Mutating a minibinder against the UPF0260 protein E5163_00585

The starting design was a 66-residue minibinder that laid its first strand alongside a strand of its target, the UPF0260 protein E5163_00585 from Pseudomonadota. All structures and binding changes described here were computed, not measured in the lab.

Target sequence: MAADKPFYETKSLAQMSAHEWESLCDGCGKCCVLLLQDPEEEGGTVWRTDVGCRLLDLTTVRCSDYRNRHARVPGCVKLSPDNVGTLDWMPKTCAYRLIHEGKPLPDWHPLKTGDPDSTRKAGMSVHGRLVSERDLDEQEIEDRIVGENR

Starting design: GIIEKALEMLEKIKKIPHPPNVRFILRLDGISIIMDPSESKKKFEKRIKKKTKKFLKKYGKKYFKQ

Folding the sequences together gives this model.
Amino acid sequence: MAADKPFYETKSLAQMSAHEWESLCDGCGKCCVLLLQDPEEEGGTVWRTDVGCRLLDLTTVRCSDYRNRHARVPGCVKLSPDNVGTLDWMPKTCAYRLIHEGKPLPDWHPLKTGDPDSTRKAGMSVHGRLVSERDLDEQEIEDRIVGENR
Amino acid sequence: GIIEKALEMLEKIKKIPHPPNVRFILRLDGISIIMDPSESKKKFEKRIKKKTKKFLKKYGKKYFKQ
């Protein structure tokens, strides 16, 4: 059997199976960080916090209940092939964004290294940099702004 | 009141272009309300009623009896 090129070099996002789609996530955790916006400021600044989603396991940087995440956290990011290209707030290193833009995966991506921890080892993970939403009152969350989301 | 204004704002933020994972922060009468535009009105109302009731129980006699 001849060796084939990997799916992430040959398929568009729309062509991927559900399994292939889910394997693209590099585990960086950046999409599980809460963003804040003032509703009275149209087109206003989006602020980044160091607060992780209540379902994010801060040790593994993985969702603790991935299958039910949208039911438990309605604001959880729901990426699709149709919306990736319109989301300027996506991390520039996100595999979904890179594939949409026709760019290669980084050399540290777990699909290339075979190491599930390679994103963290490369310093591209939120590991060790967050507090959990479940440990904070809502009033405390606004105090956790760390900068603009750029 | 607080709950009615928060519900009106929830409907407004659903129409504002925003990132999918954003939360909106609304400050009303010393209470900070974190709003999720993807949350149903029913779930949001229930959550806010609990929060405002708890806040008034804790602080109501000290701050609102004057």

The binder's Arg23 and Ile25 paired backbone to backbone with target Leu35 and Gln37. On one side, the binder loop from Pro19 to Val22 covered a hydrophobic patch around target Trp89, and the first helix leaned on target Pro39. On the other, the second strand and second helix faced an acidic target helix bearing Glu138 and Glu142. Each round mutated the incumbent, the best design so far, and was judged against it.

Round 1 put glutamine in place of Met9 in the first helix, and the modelled interface was essentially unchanged. Methionine had rested on target Pro39, whereas the more polar glutamine only grazed it, suggesting that this contact contributed little. The starting design remained the incumbent.

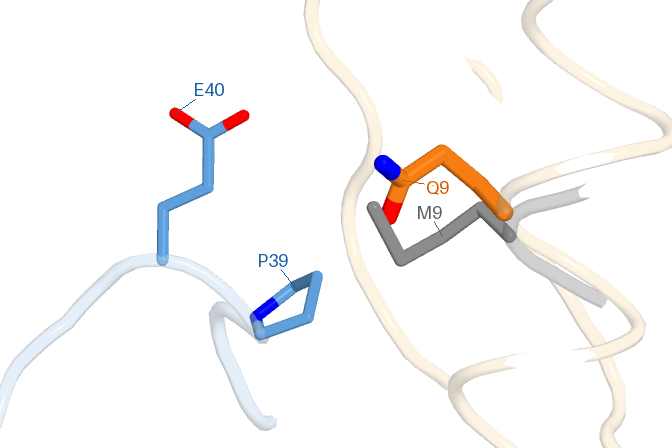
Glutamine (orange) in place of Met9 (gray), with target Pro39 and Glu40 in blue. The close-ups each come from a single predicted structure, whose polar contacts are dashed; the text counts only contacts that most of the models share.

Round 2 combined alanine in place of Ser32, on the second strand, with tyrosine in place of Arg47, on the second helix. The pair was computed to be neutral and was not kept. Alanine gave up serine's hydrogen bond to target Glu142, while tyrosine replaced a salt bridge to target Glu138 with a hydrogen bond. Either the original contacts were dispensable or the two mutations offset each other.

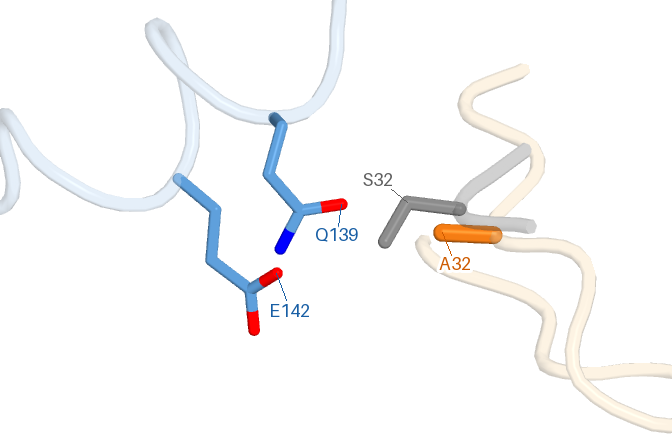
Alanine in place of Ser32, with target Gln139 and Glu142.

In round 3, with valine in place of Ile25 and threonine in place of Ser32, the modelled interface improved. Valine preserved the backbone pairing with target Gln37 and added packing against target Leu36. Threonine lay against target Glu138 and hydrogen-bonded to Gln139, where serine had bonded to Glu142. Both new residues are beta-branched, a shape that suits strands, and threonine adds a methyl group while retaining a hydroxyl. Their separate contributions were unknown, and both were carried forward.

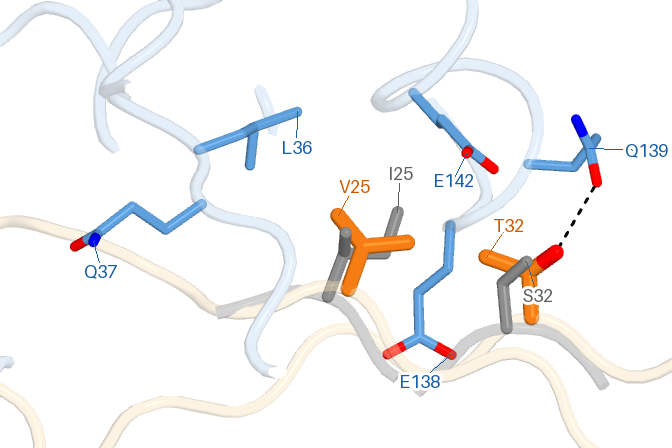
Valine in place of Ile25 and threonine in place of Ser32, with target Leu36, Gln37, Glu138, Gln139 and Glu142.

Round 4 introduced phenylalanine in place of Ile16 and alanine in place of Pro19, both in the loop after the first helix. Predicted binding stayed about level, so the incumbent stood. Phenylalanine kept contact with target Pro39 and also reached Glu42, but alanine touched only target Trp89, where proline had also covered Leu35 and Val46. A gain at one site may have balanced a loss at the other.

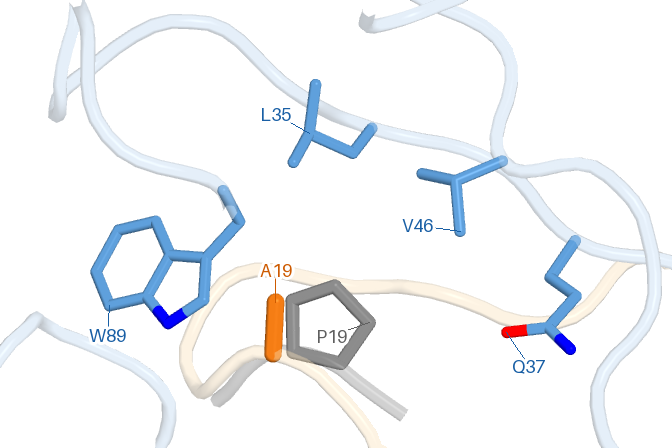
Alanine in place of Pro19, with target Leu35, Gln37, Val46 and Trp89.

Round 5 tried glutamine in place of Pro19, which was computed to be favorable. Proline had offered only nonpolar contact. Glutamine left target Leu35 and Val46, lay along Leu87 and Trp89, and hydrogen-bonded to the target backbone at Thr86 and Asp88. The backbone of binder Pro20 also gained a hydrogen bond to target Trp89. A long side chain ending in an amide probably suited the exposed backbone of this target loop. Gln19 joined the incumbent.

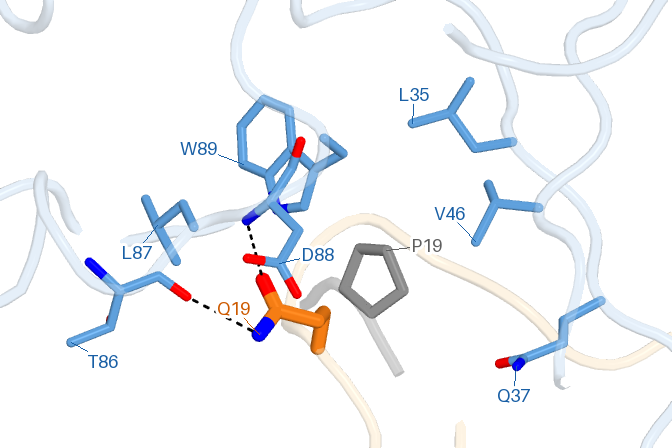
Glutamine in place of Pro19, with target Leu35, Val46, Thr86, Leu87, Asp88 and Trp89.

Round 6 paired leucine in place of Arg27, on the first strand, with tyrosine in place of Ser38, in the loop after the second strand. The result was expected to be a weaker binder and was dropped. Leucine lost the salt bridge to target Glu142 and found no lasting partner, while tyrosine extended serine's contact with target Pro74 to Gly75. Binder Gln19 also lost its hydrogen bonds to the target backbone. These polar losses plausibly outweighed the added packing.

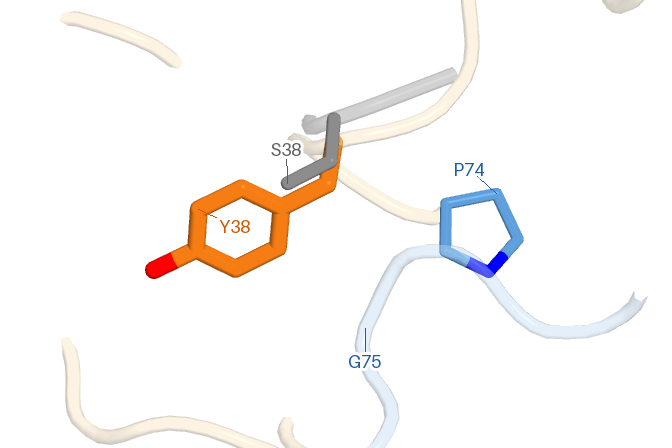
Tyrosine in place of Ser38, with target Pro74 and Gly75.

Round 7 brought isoleucine in place of Pro20 and glutamine in place of Thr32, a combination computed to be highly unfavorable. Proline had nestled against target Val77 and Leu87, and threonine had hydrogen-bonded to target Gln139 and Glu142. The mutant could not be placed reliably on the target, so its contacts offered no explanation. A floppier loop or a less stable strand was possible. Neither mutation was retained.

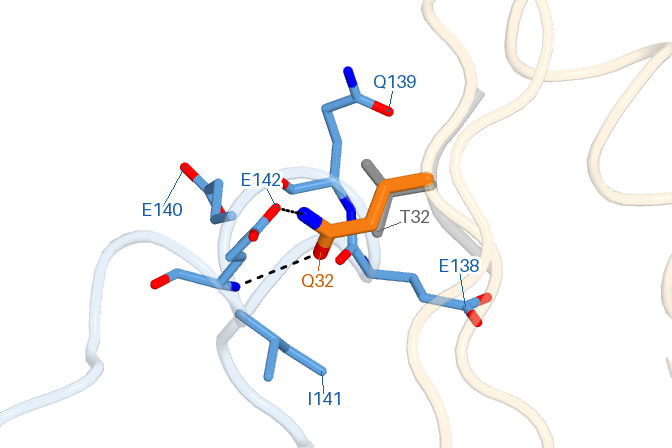
Glutamine in place of Thr32, with target residues Glu138 through Glu142.

Round 8 tested arginine in place of Ile34, on the second strand, and tryptophan in place of Lys43, on the second helix. The modelled interface deteriorated sharply, and the pair was rejected. Isoleucine had fitted among target Leu36, Glu138 and Ile141, whereas arginine made only a salt bridge to Glu138. Lysine had scarcely reached the target, and tryptophan did not settle on it. The likelier cause was therefore the exchange of hydrophobic packing for a charge, even a complementary one.

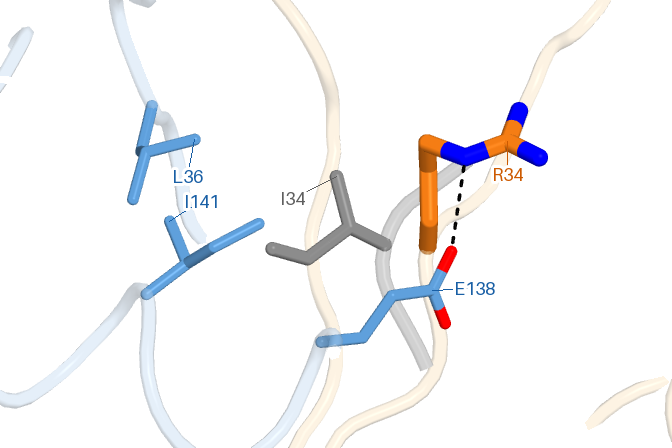
Arginine in place of Ile34, with target Leu36, Glu138 and Ile141.

Round 9 altered both strands, with isoleucine in place of Phe24 and threonine in place of Ile33. This design was expected to be a much weaker binder and was discarded. The aromatic ring had spanned target Gln37 and Pro39, but isoleucine reached only Pro39. Position 33 hardly met the target in either form, so any harm from a polar residue there may have come through the binder's own fold. Farther off, contacts with target Pro74 and Gly75 were lost.

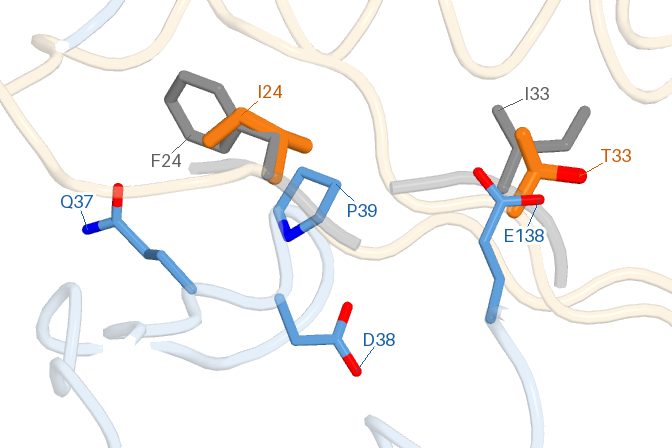
Isoleucine in place of Phe24 and threonine in place of Ile33, with target Gln37, Asp38, Pro39 and Glu138.

In round 10, glutamine in place of Ser38 and glutamate in place of Lys43 made no appreciable difference to the modelled interface. Glutamine touched target Gly75 as well as Pro74, and glutamate had no consistent partner. Reversing the charge at position 43 seemed tolerable, as fits a residue on the rim. The incumbent was unchanged.

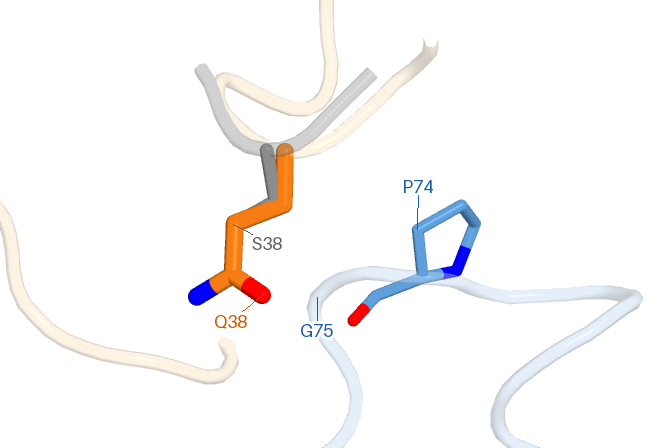
Glutamine in place of Ser38, with target Pro74 and Gly75.

Round 11 used alanine in place of Val22, just before the first strand, and lysine in place of Arg27. Together they were computed to be unfavorable and were set aside. Lysine maintained the salt bridge to target Glu142, but alanine was too short to reproduce valine's packing against target Leu35, Val46 and Trp89. Binder Gln19 again lost its bonds to the target backbone. The contacts pointed toward position 22, although this round did not isolate it.

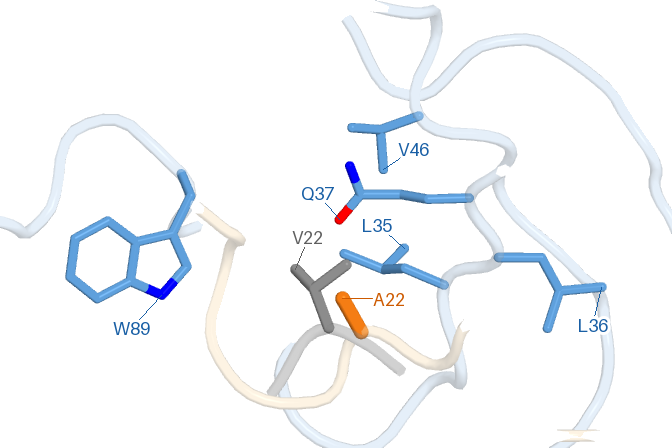
Alanine in place of Val22, with target Leu35, Leu36, Gln37, Val46 and Trp89.

Round 12 put glutamine in place of Met9 and leucine in place of Ile16, and the modelled interface improved. Methionine had by then been resting on target Glu40, while glutamine made no persistent contact. Leucine lay against target Pro39, as isoleucine had. The contacts did not explain the gain. Gln9 alone had been neutral in round 1, which hinted at a role for Leu16, but that was in a different background. Both entered the incumbent.

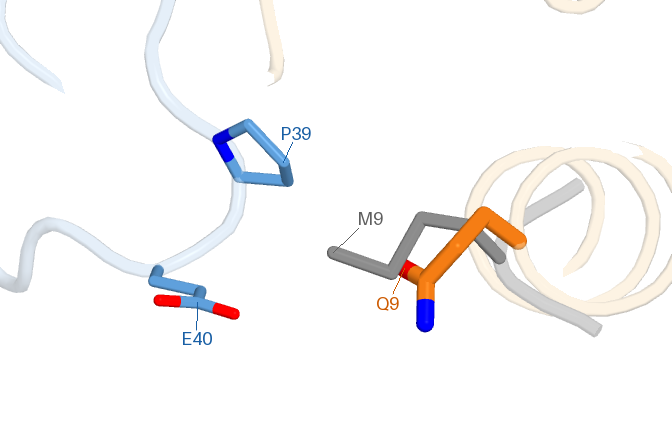
Glutamine in place of Met9, with target Pro39 and Glu40.

Round 13 changed two loops, with glutamine in place of His18 and glycine in place of Ser38, giving what was expected to be a weaker binder. Neither residue at position 18 held on to the target, and glycine only brushed target Pro74, where serine had sat firmly. Binder Gln19 came away from target Thr86, Leu87 and Asp88. Either a shift in the first loop or glycine's flexibility could have been responsible, and neither mutation was kept.

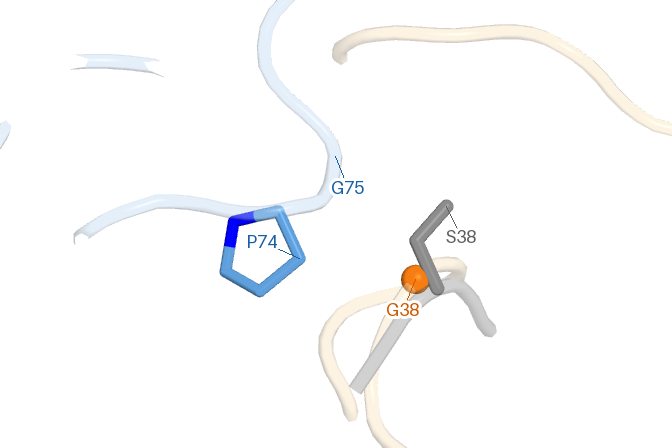
Glycine in place of Ser38, with target Pro74 and Gly75.

In round 14, valine in place of Ile13, in the first helix, accompanied glycine in place of Ser38. The modelled interface deteriorated, leaving the incumbent as it was. Valine still reached target Pro39, but glycine again made little contact with target Pro74, and binder Gln19 slipped off target Leu87. Two setbacks sharing glycine cast suspicion on it, though it had not been tested alone.

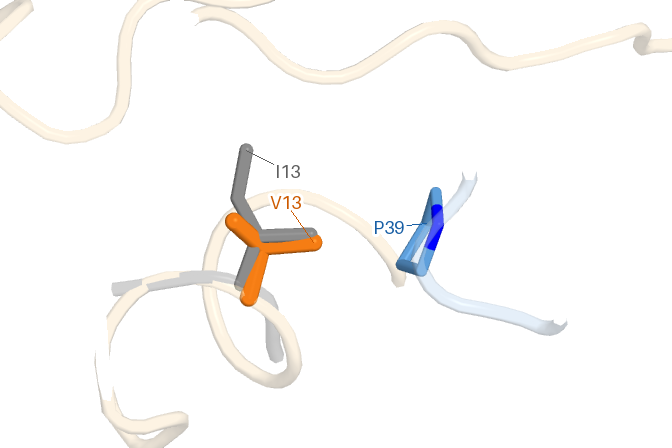
Valine in place of Ile13, with target Pro39.

Round 15 tested alanine in place of Val22 by itself, and it was computed to be strongly unfavorable. Valine had filled the space among target Leu35, Gln37, Val46 and Trp89, while alanine retained only Gln37. Binder Gln19 also lost its hold on target Thr86, Leu87 and Asp88. Valine thus appeared both to bury nonpolar surface and to position the loop, and it stayed.

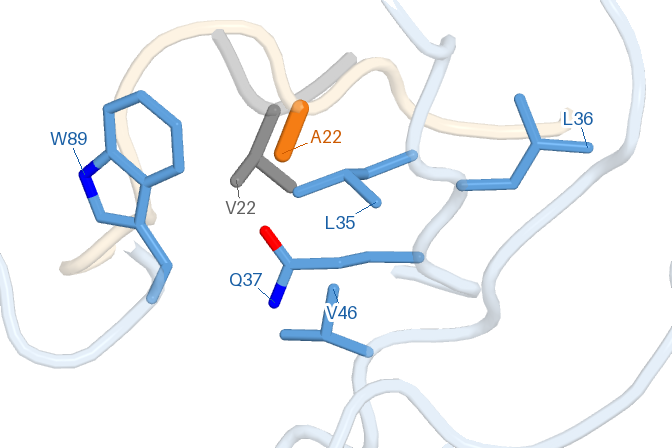
Alanine in place of Val22, shown with target Leu35, Gln37, Val46 and Trp89.

With threonine in place of Val22 in round 16, the modelled interface deteriorated severely, and valine was again retained. Threonine merely skimmed target Leu35 and Gln37, and binder Gln19 lost the same contacts as in the previous round. Threonine has nearly the shape of valine, with a hydroxyl replacing a methyl group, so the site seemed to require hydrophobicity as well as bulk.

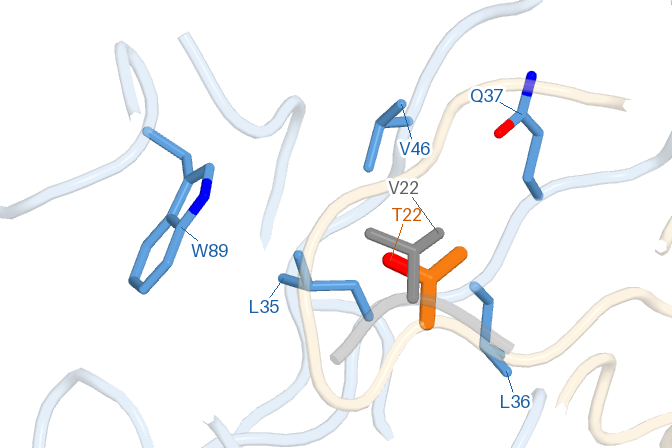
Threonine in place of Val22, with target Leu35, Gln37, Val46 and Trp89.

The best design overall came from round 12 and was expected to be a far stronger binder than the start. Its new residues were Gln9, Leu16, Gln19, Val25 and Thr32.

Final design: GIIEKALEQLEKIKKLPHQPNVRFVLRLDGITIIMDPSESKKKFEKRIKKKTKKFLKKYGKKYFKQ

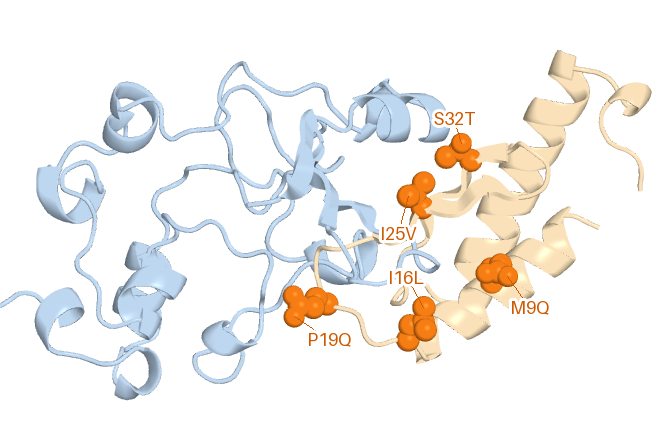
The whole final complex, with the target in pale blue, the binder in pale orange and the side chains that differ from the start as orange spheres.

Against this target, the predictions favored a binder strand paired with target Leu35 and Gln37 through positions 23 and 25, with hydrophobic support on either side. The clearest preferences, each isolated by a single mutation, were nonpolar valine at 22, against target Leu35, Val46 and Trp89, and glutamine at 19, bonding to the target backbone at Thr86 and Asp88.

Paired mutations gave less certain guidance. The favored designs had proline at 20, an aromatic ring at 24 and leucine at 16 against target Pro39, and isoleucine at 34 between target Leu36 and Ile141. Toward the acidic helix they presented valine at 25, threonine at 32 and a positive charge at 27 for target Glu142. Binder positions 9 and 43 appeared more forgiving.

The predictions argued most firmly against a smaller or polar residue at 22, and more tentatively against a charge at 34, a polar residue at 33 and glycine at 38. Many disfavored designs also loosened binder Gln19 from the target loop, so a mutation is worth checking for its effects on that contact as well as on its own neighbors.